# A helical minibinder against a DUF3945 domain

The binder covered a surface of strands and loops on the DUF3945 domain-containing protein from *Carboxylicivirga linearis*. This surface combined a hydrophobic patch, a group of basic side chains and an asparagine-bearing loop. All structures here were modeled, and every effect on binding is a prediction drawn from them.

Target sequence: RMYIPDQFMGHTFTNEEKTALINDRNMGKVIELQDLSGKKDKYFIGVDSKTNEIIPLKQKNINLSDKIKGVGLSEEQKQTLMNGGKVNLQGMTGKNDKKFSATLQVDPAGRTIAFSDFKQAKKQQVKEENTETVKKGKGIKVG

Starting binder, 78 residues: MSEEEFLSPEDREVLRFLIELYETVDKAGERFRELAEELGAPKKVIYEVPQNPNQIETEIYNLYEDYKQYVKERRERQ

The predicted pose of the binder on its target:
């Protein structure tokens, strides 16, 4: 059973933060924590899926590449990710050169960028275009 | 660290050791990152190597908190 303490490394969790850690295993933002040496730094916070331990990951230990799976990140997208937020990135190149989209977020417990909400685009539209939309630019026949 | 009524001299020494160990690991990780950057190491090395010390620091923090809990429980069993 997962228990989220009220305080961790000098930080008092809000109810929203506890809920995120319980439900998502990821607080979804970066906060300042104080370590045992008294040094303050910025951390992502997650929960390890096997041990239920709170995992603080230093922000400075994550490097974002300019591109992910062939798609460039804007400065706004980089800032969102580096602050623990989610970014939906479209047009990434997956297996067999197929395009897909996914939601990206730093995963503190995994110490990496996690992907979720995968969507893969198939060009079924090309087949439907040949049967329906060629005529007169209207394109839509009632199904 | 704040409850002197619970702490024998031996308990204080254990907690002090854990703090010193934490500081040593943290300094080593930072020193390694600095050196790797100066030597032009690949970004993977510069950014992934300090994550190992960060993981070790988390374990030391947990041991520190567990030891404080052990001392508290020991006192309550008197």

Two binder helices formed the interface. Each variant was made from, and compared with, the baseline, meaning the best design up to that point. Target residues are labeled as such, and all others belong to the binder.

## Target K58 and the K60–N61 loop

The predicted interaction with the target suffered in the E57A variant. On helix 2, E57 had formed a salt bridge with target K58, which alanine cannot make. The variant had no reliable modeled pose, suggesting that this charge pair helped position the binder.

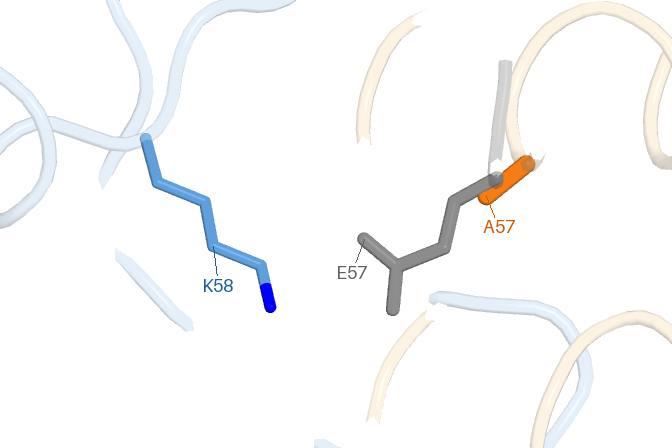
E57A beside target K58, with the old side chain gray, the new one orange and the target blue. Throughout, dashed lines are the polar contacts of just the one model drawn; the discussion ignores those that don't recur across predictions.

The binder with P50L was expected to bind more avidly, and it became the baseline. Both side chains only grazed target N61, although R33 now packed against target K60, bringing like charges close. Proline lacks a backbone amide hydrogen, so leucine may have helped by making helix 2 more regular.

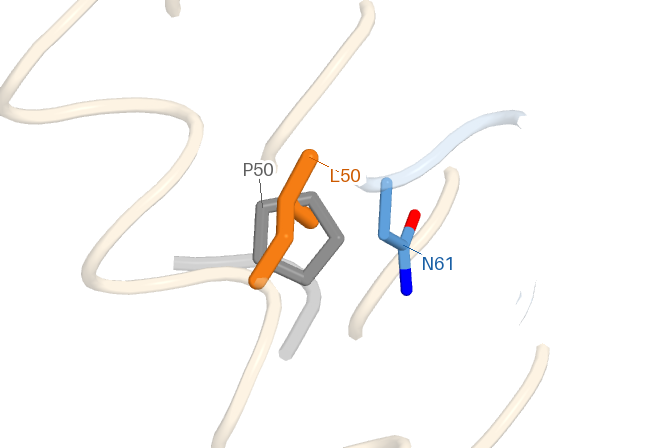
P50L with target N61.

For L50F, predicted binding was weakened. Phenylalanine also just brushed target N61, but R33 lost its packing and backbone hydrogen bond with target K60. The bulkier ring may have disturbed the neighboring contacts.

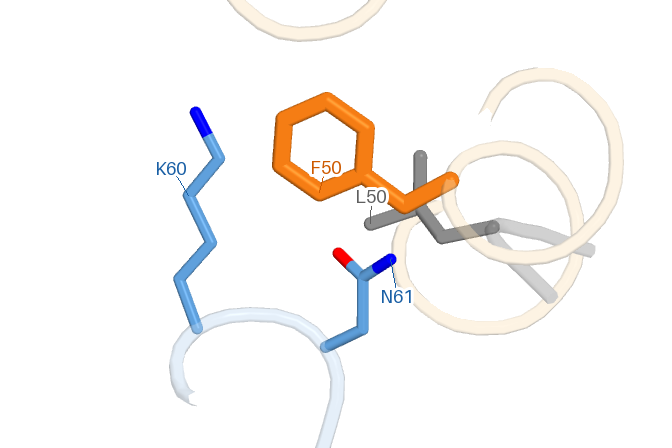
L50F with target K60 and N61.

The modeled interaction suffered greatly with E30R, and no pose could be assigned with confidence. On helix 1, E30 had paired with target K60. Reversing its charge probably turned attraction into repulsion.

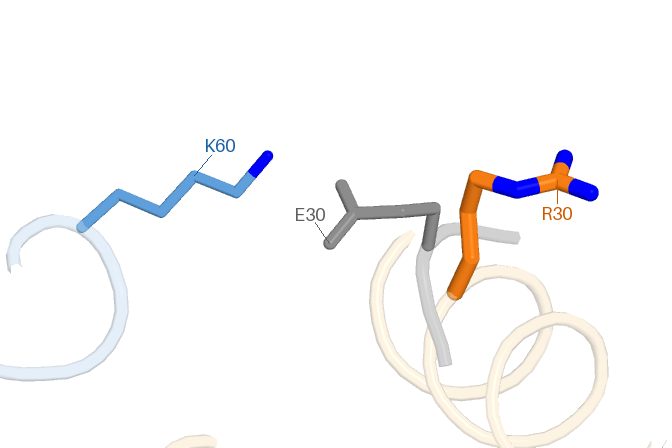
E30R with target K60.

The R33D binder was expected to bind less avidly. R33 had hydrogen-bonded to target N61 and the target K60 backbone, whereas aspartate paired with target R111 in a shifted pose. E30 gained a bridge to target K58, but D26 lost its bridge to target K39, and Y47 left target N61 and I62. The new charge pairs apparently did not repay those losses.

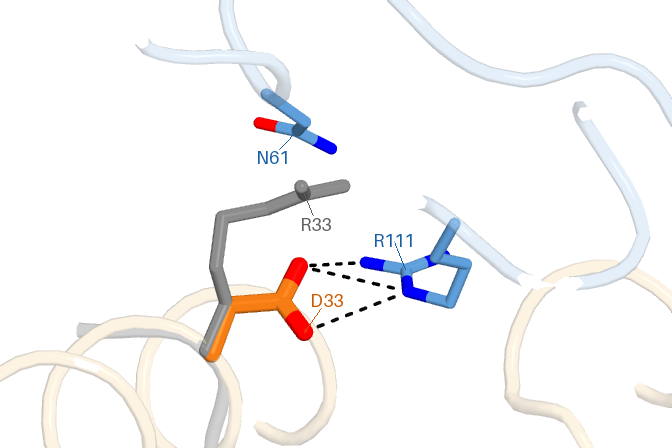
R33D with target N61 and R111, the old binder overlaid on the new pose.

E30Y weakened predicted binding. The salt bridge to target K60 vanished, and in a different pose the tyrosine packed against target L57, N61 and R111 and hydrogen-bonded to that asparagine. As with E30R, the acid seemed necessary to hold the original arrangement.

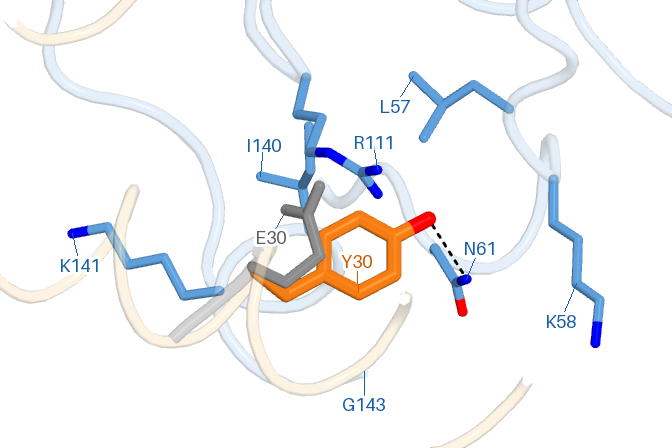
E30Y with target L57, K58, N61 and R111 among the residues drawn, the old binder overlaid on the new pose.

## The hydrophobic patch and target strands

The computed interaction suffered greatly in the Y22R+E30M+T58V variant, whose pose was uncertain. Y22 had rested on target D35 and L36, E30 had paired with target K60, and T58 had lain against target P56. Losing the acid again was a plausible cause, but the mutations could not be judged separately.

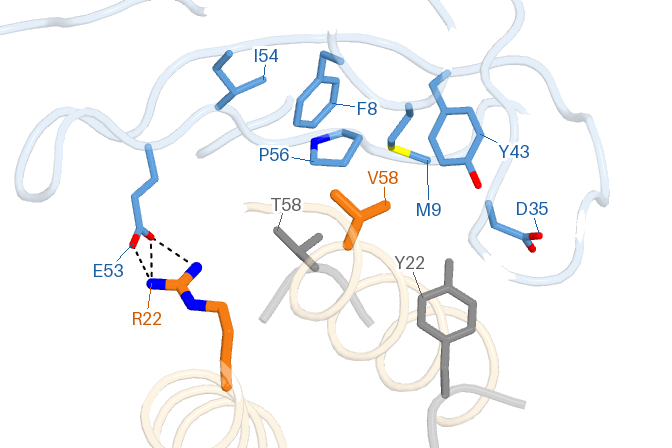
T58V and Y22R with target residues including F8, M9, D35 and P56.

The Y64L binder was predicted to bind less avidly. Both side chains packed against target L36, so the contacts did not explain the difference. The broader aromatic ring may have covered that leucine better.

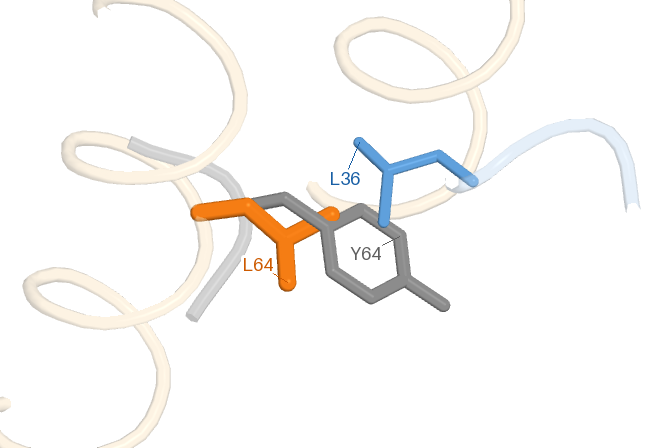
Y64L with target L36.

With D26E, predicted binding was much weakened. Like aspartate, glutamate bridged target K39 and K58 while lying near the acidic target D35. However, N54 traded its hydrogen bonds to target R111 and the target K58 backbone for one to target N61, and R33 stopped packing on target K60. In this background, the longer acid seemed to unsettle contacts elsewhere.

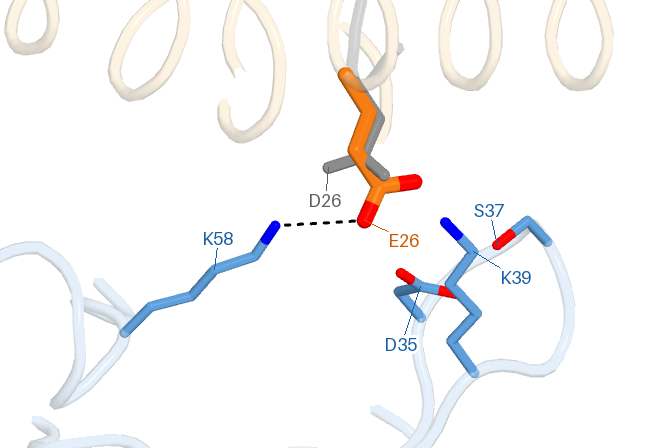
D26E with target D35, S37, K39 and K58.

The modeled interaction benefited from N54Q, which was carried forward. Asparagine had hydrogen-bonded to target R111 and the backbone of target P56 and K58. Glutamine kept the bond and packing at target K58, gave up the other bonds, and added packing on target L57 and N61 plus a hydrogen bond to the latter. Its extra methylene probably let it span strand and loop.

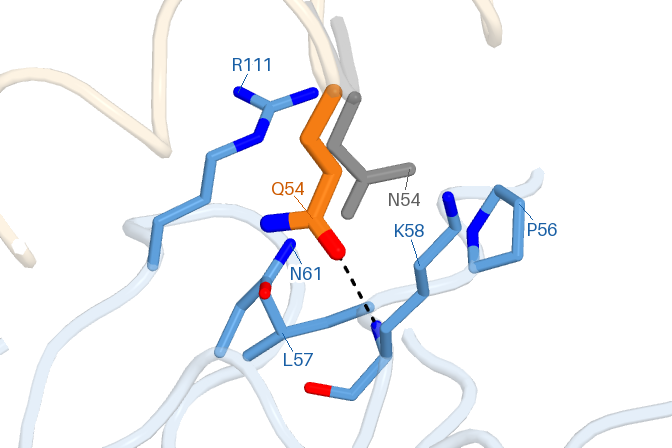
N54Q with target P56, L57, K58, N61 and R111.

## The periphery and the target N61–N63 loop

The R16K binder was expected to bind about as avidly as the baseline and was not kept. Neither side chain at this helix 1 position touched the target consistently, and the charge was conserved.

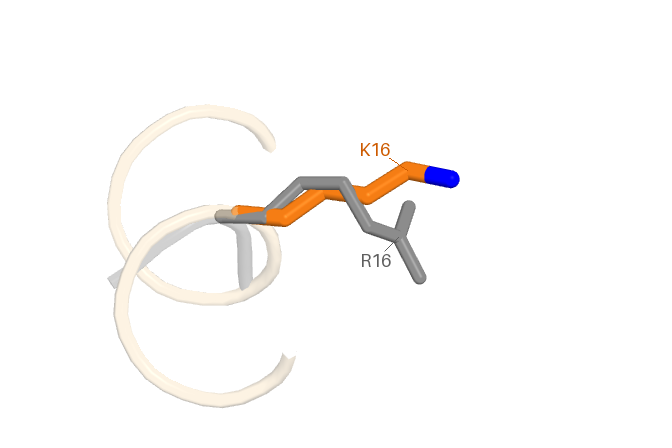
R16K, with no target residue near enough to draw.

Predicted binding improved with F32Y+P53L+V71I, which became the baseline. None of these positions had a lasting target contact before or after, though Q54 gained a hydrogen bond to the target P56 backbone and stopped packing on target N61. Removing another helix 2 proline might have helped, but no variant isolated it.

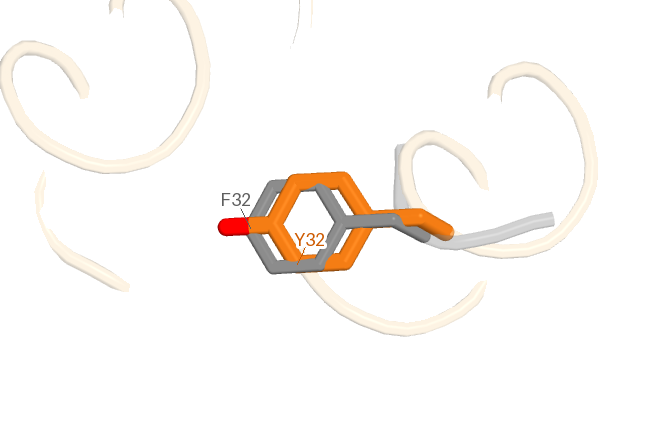
F32Y, with no target residue near enough to draw.

The computed interaction was essentially unaffected by Y47F, so tyrosine stayed. Both rings lay against target N61, I62 and N63, suggesting that the hydroxyl contributed little.

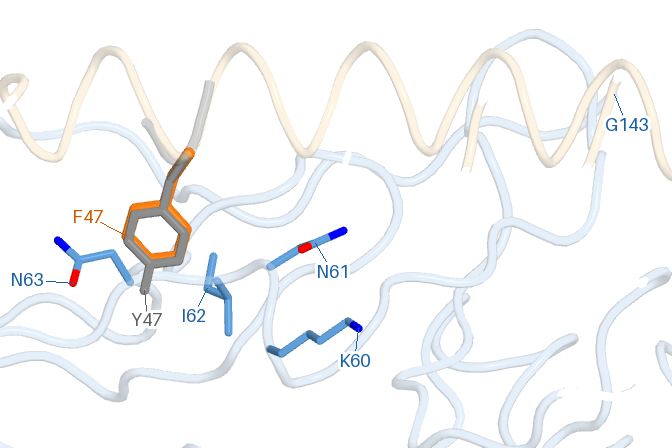
Y47F with target K60, N61, I62, N63 and G143.

The Y47G binder was expected to bind less avidly. Glycine only skimmed target N61 and N63, while K43 gained a backbone hydrogen bond with target N63 and L50 settled against target N61. These apparently could not replace the ring, and glycine may also have loosened the helix.

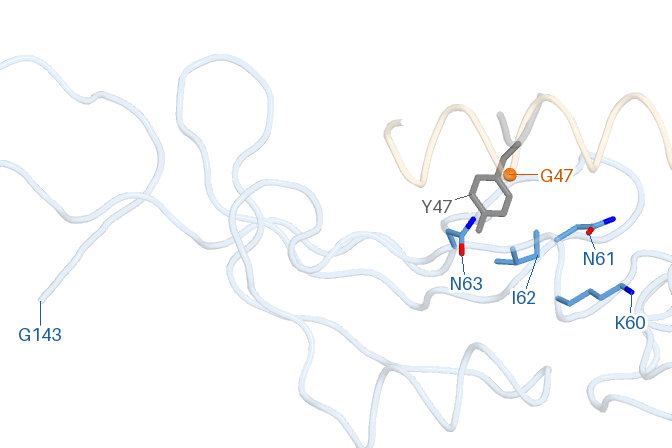
Y47G with target K60, N61, I62, N63 and G143.

## Charged and hydrogen-bonding positions

When D26E was tried on the current baseline, predicted binding was about unchanged, and aspartate was retained. Glutamate kept the bridge to target K39 and lost that to target K58, but also moved away from the like charge of target D35. Its earlier cost thus seemed to depend on the background, possibly on N54, which had since been replaced.

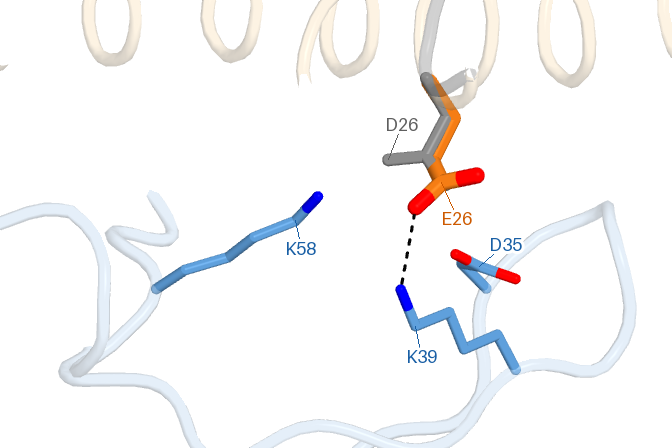
D26E with target D35, K39 and K58.

The predicted interaction suffered with E57N. The neutral, shorter amide lost the salt bridge to target K58 and found no steady partner. Together with E57A, this suggested that the position needed a negative charge.

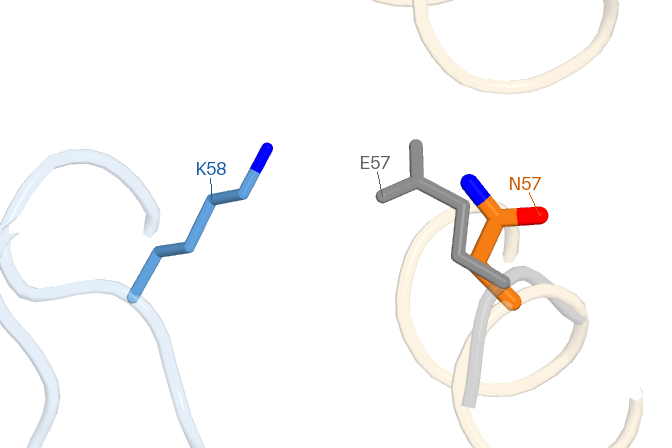
E57N with target K58.

The K43H+Y47Q+Q51H binder was expected to bind far less avidly. H43 packed and hydrogen-bonded with target N63, which lysine had hardly reached. Q47 exchanged the ring's broad packing for a hydrogen bond to the target N63 backbone. H51 kept glutamine's contacts with target R111 and the target N61 backbone, adding packing on target L57 and N61. Loss of the ring fitted the Y47G result, though either histidine could have contributed.

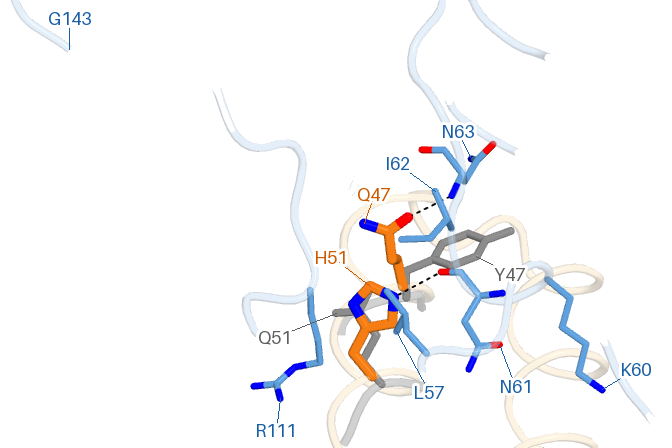
Q51H and Y47Q with target residues including L57, N61, I62, N63 and R111.

E48D left predicted binding about unchanged and was not adopted. Neither acid engaged the target steadily, so shortening this helix 2 side chain probably mattered little.

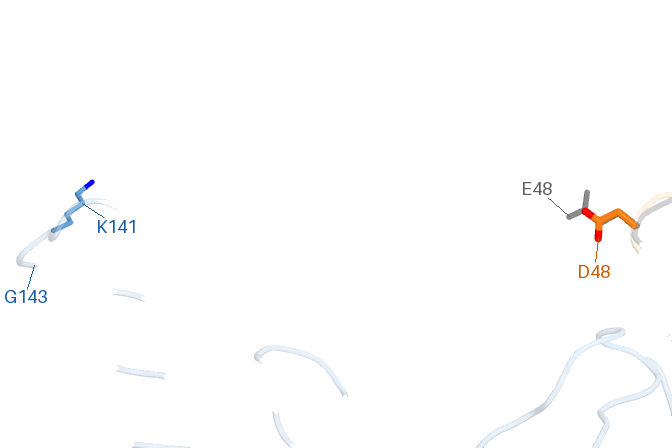
E48D with target K141 and G143.

The modeled interaction suffered greatly with I19L+R33V+Q54V. L19 packed on target L36, which isoleucine had only grazed. V33 lost arginine's contacts with target K60 and N61, and V54 kept only packing on target K58. The pose shifted, pairing E48 with target R111 but breaking the bridges from D26 to target K58 and E30 to target K60. Valine side chains cannot hydrogen-bond, a likely cost, although no single mutation could be blamed.

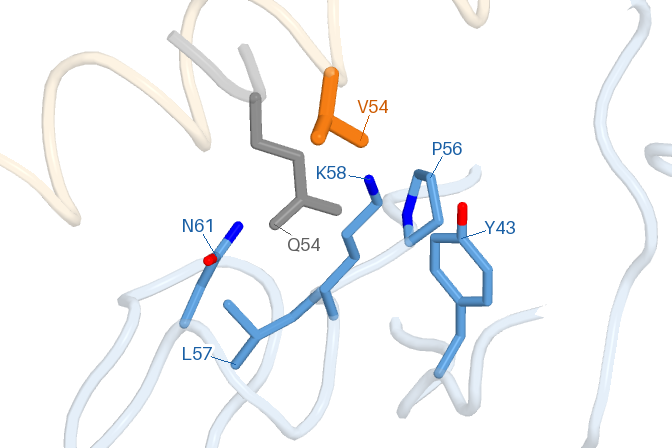
Q54V with target Y43, P56, L57, K58 and N61.

## The resulting design

The best design carried F32Y+P50L+P53L+N54Q+V71I. It was predicted to bind far better than the starting binder, with a confidently modeled interface.

Final sequence: MSEEEFLSPEDREVLRFLIELYETVDKAGERYRELAEELGAPKKVIYEVLQNLQQIETEIYNLYEDYKQYIKERRERQ

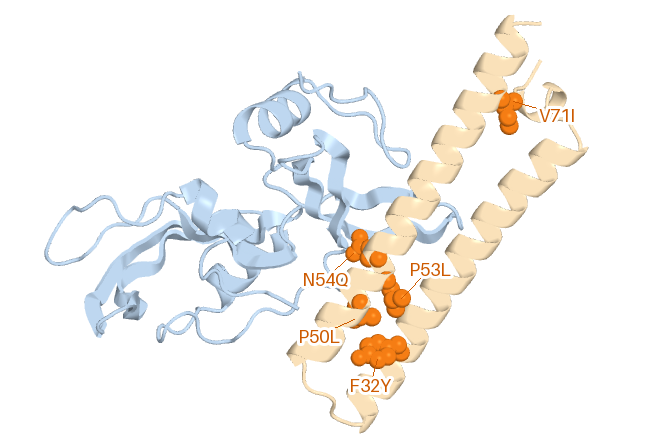
The final complex, with the target pale blue, the binder pale orange and the changed side chains as orange spheres.

## What the target wants

The predictions favored acids facing the target's lysines: E30 for target K60, E57 for target K58, and D26 for target K39 and K58. Glutamate at position 26 was tolerated in only one of the two backgrounds. Long hydrogen-bonding side chains suited the target P56–N61 stretch, notably R33 and Q54, with Q51 also reaching the target backbone.

Aromatic rings were favored at position 47, against target N61–N63, and at position 64, over target L36. Y22 also covered target L36, and Y61 covered target F8, M9 and L36, but neither was tested alone. At position 50, leucine was preferred to proline or phenylalanine.

The models argued against neutralizing or reversing the charges at positions 30, 33 and 57, or giving up the rings at 47 and 64. New contacts were no guarantee of better predicted binding, especially when they displaced the established pose.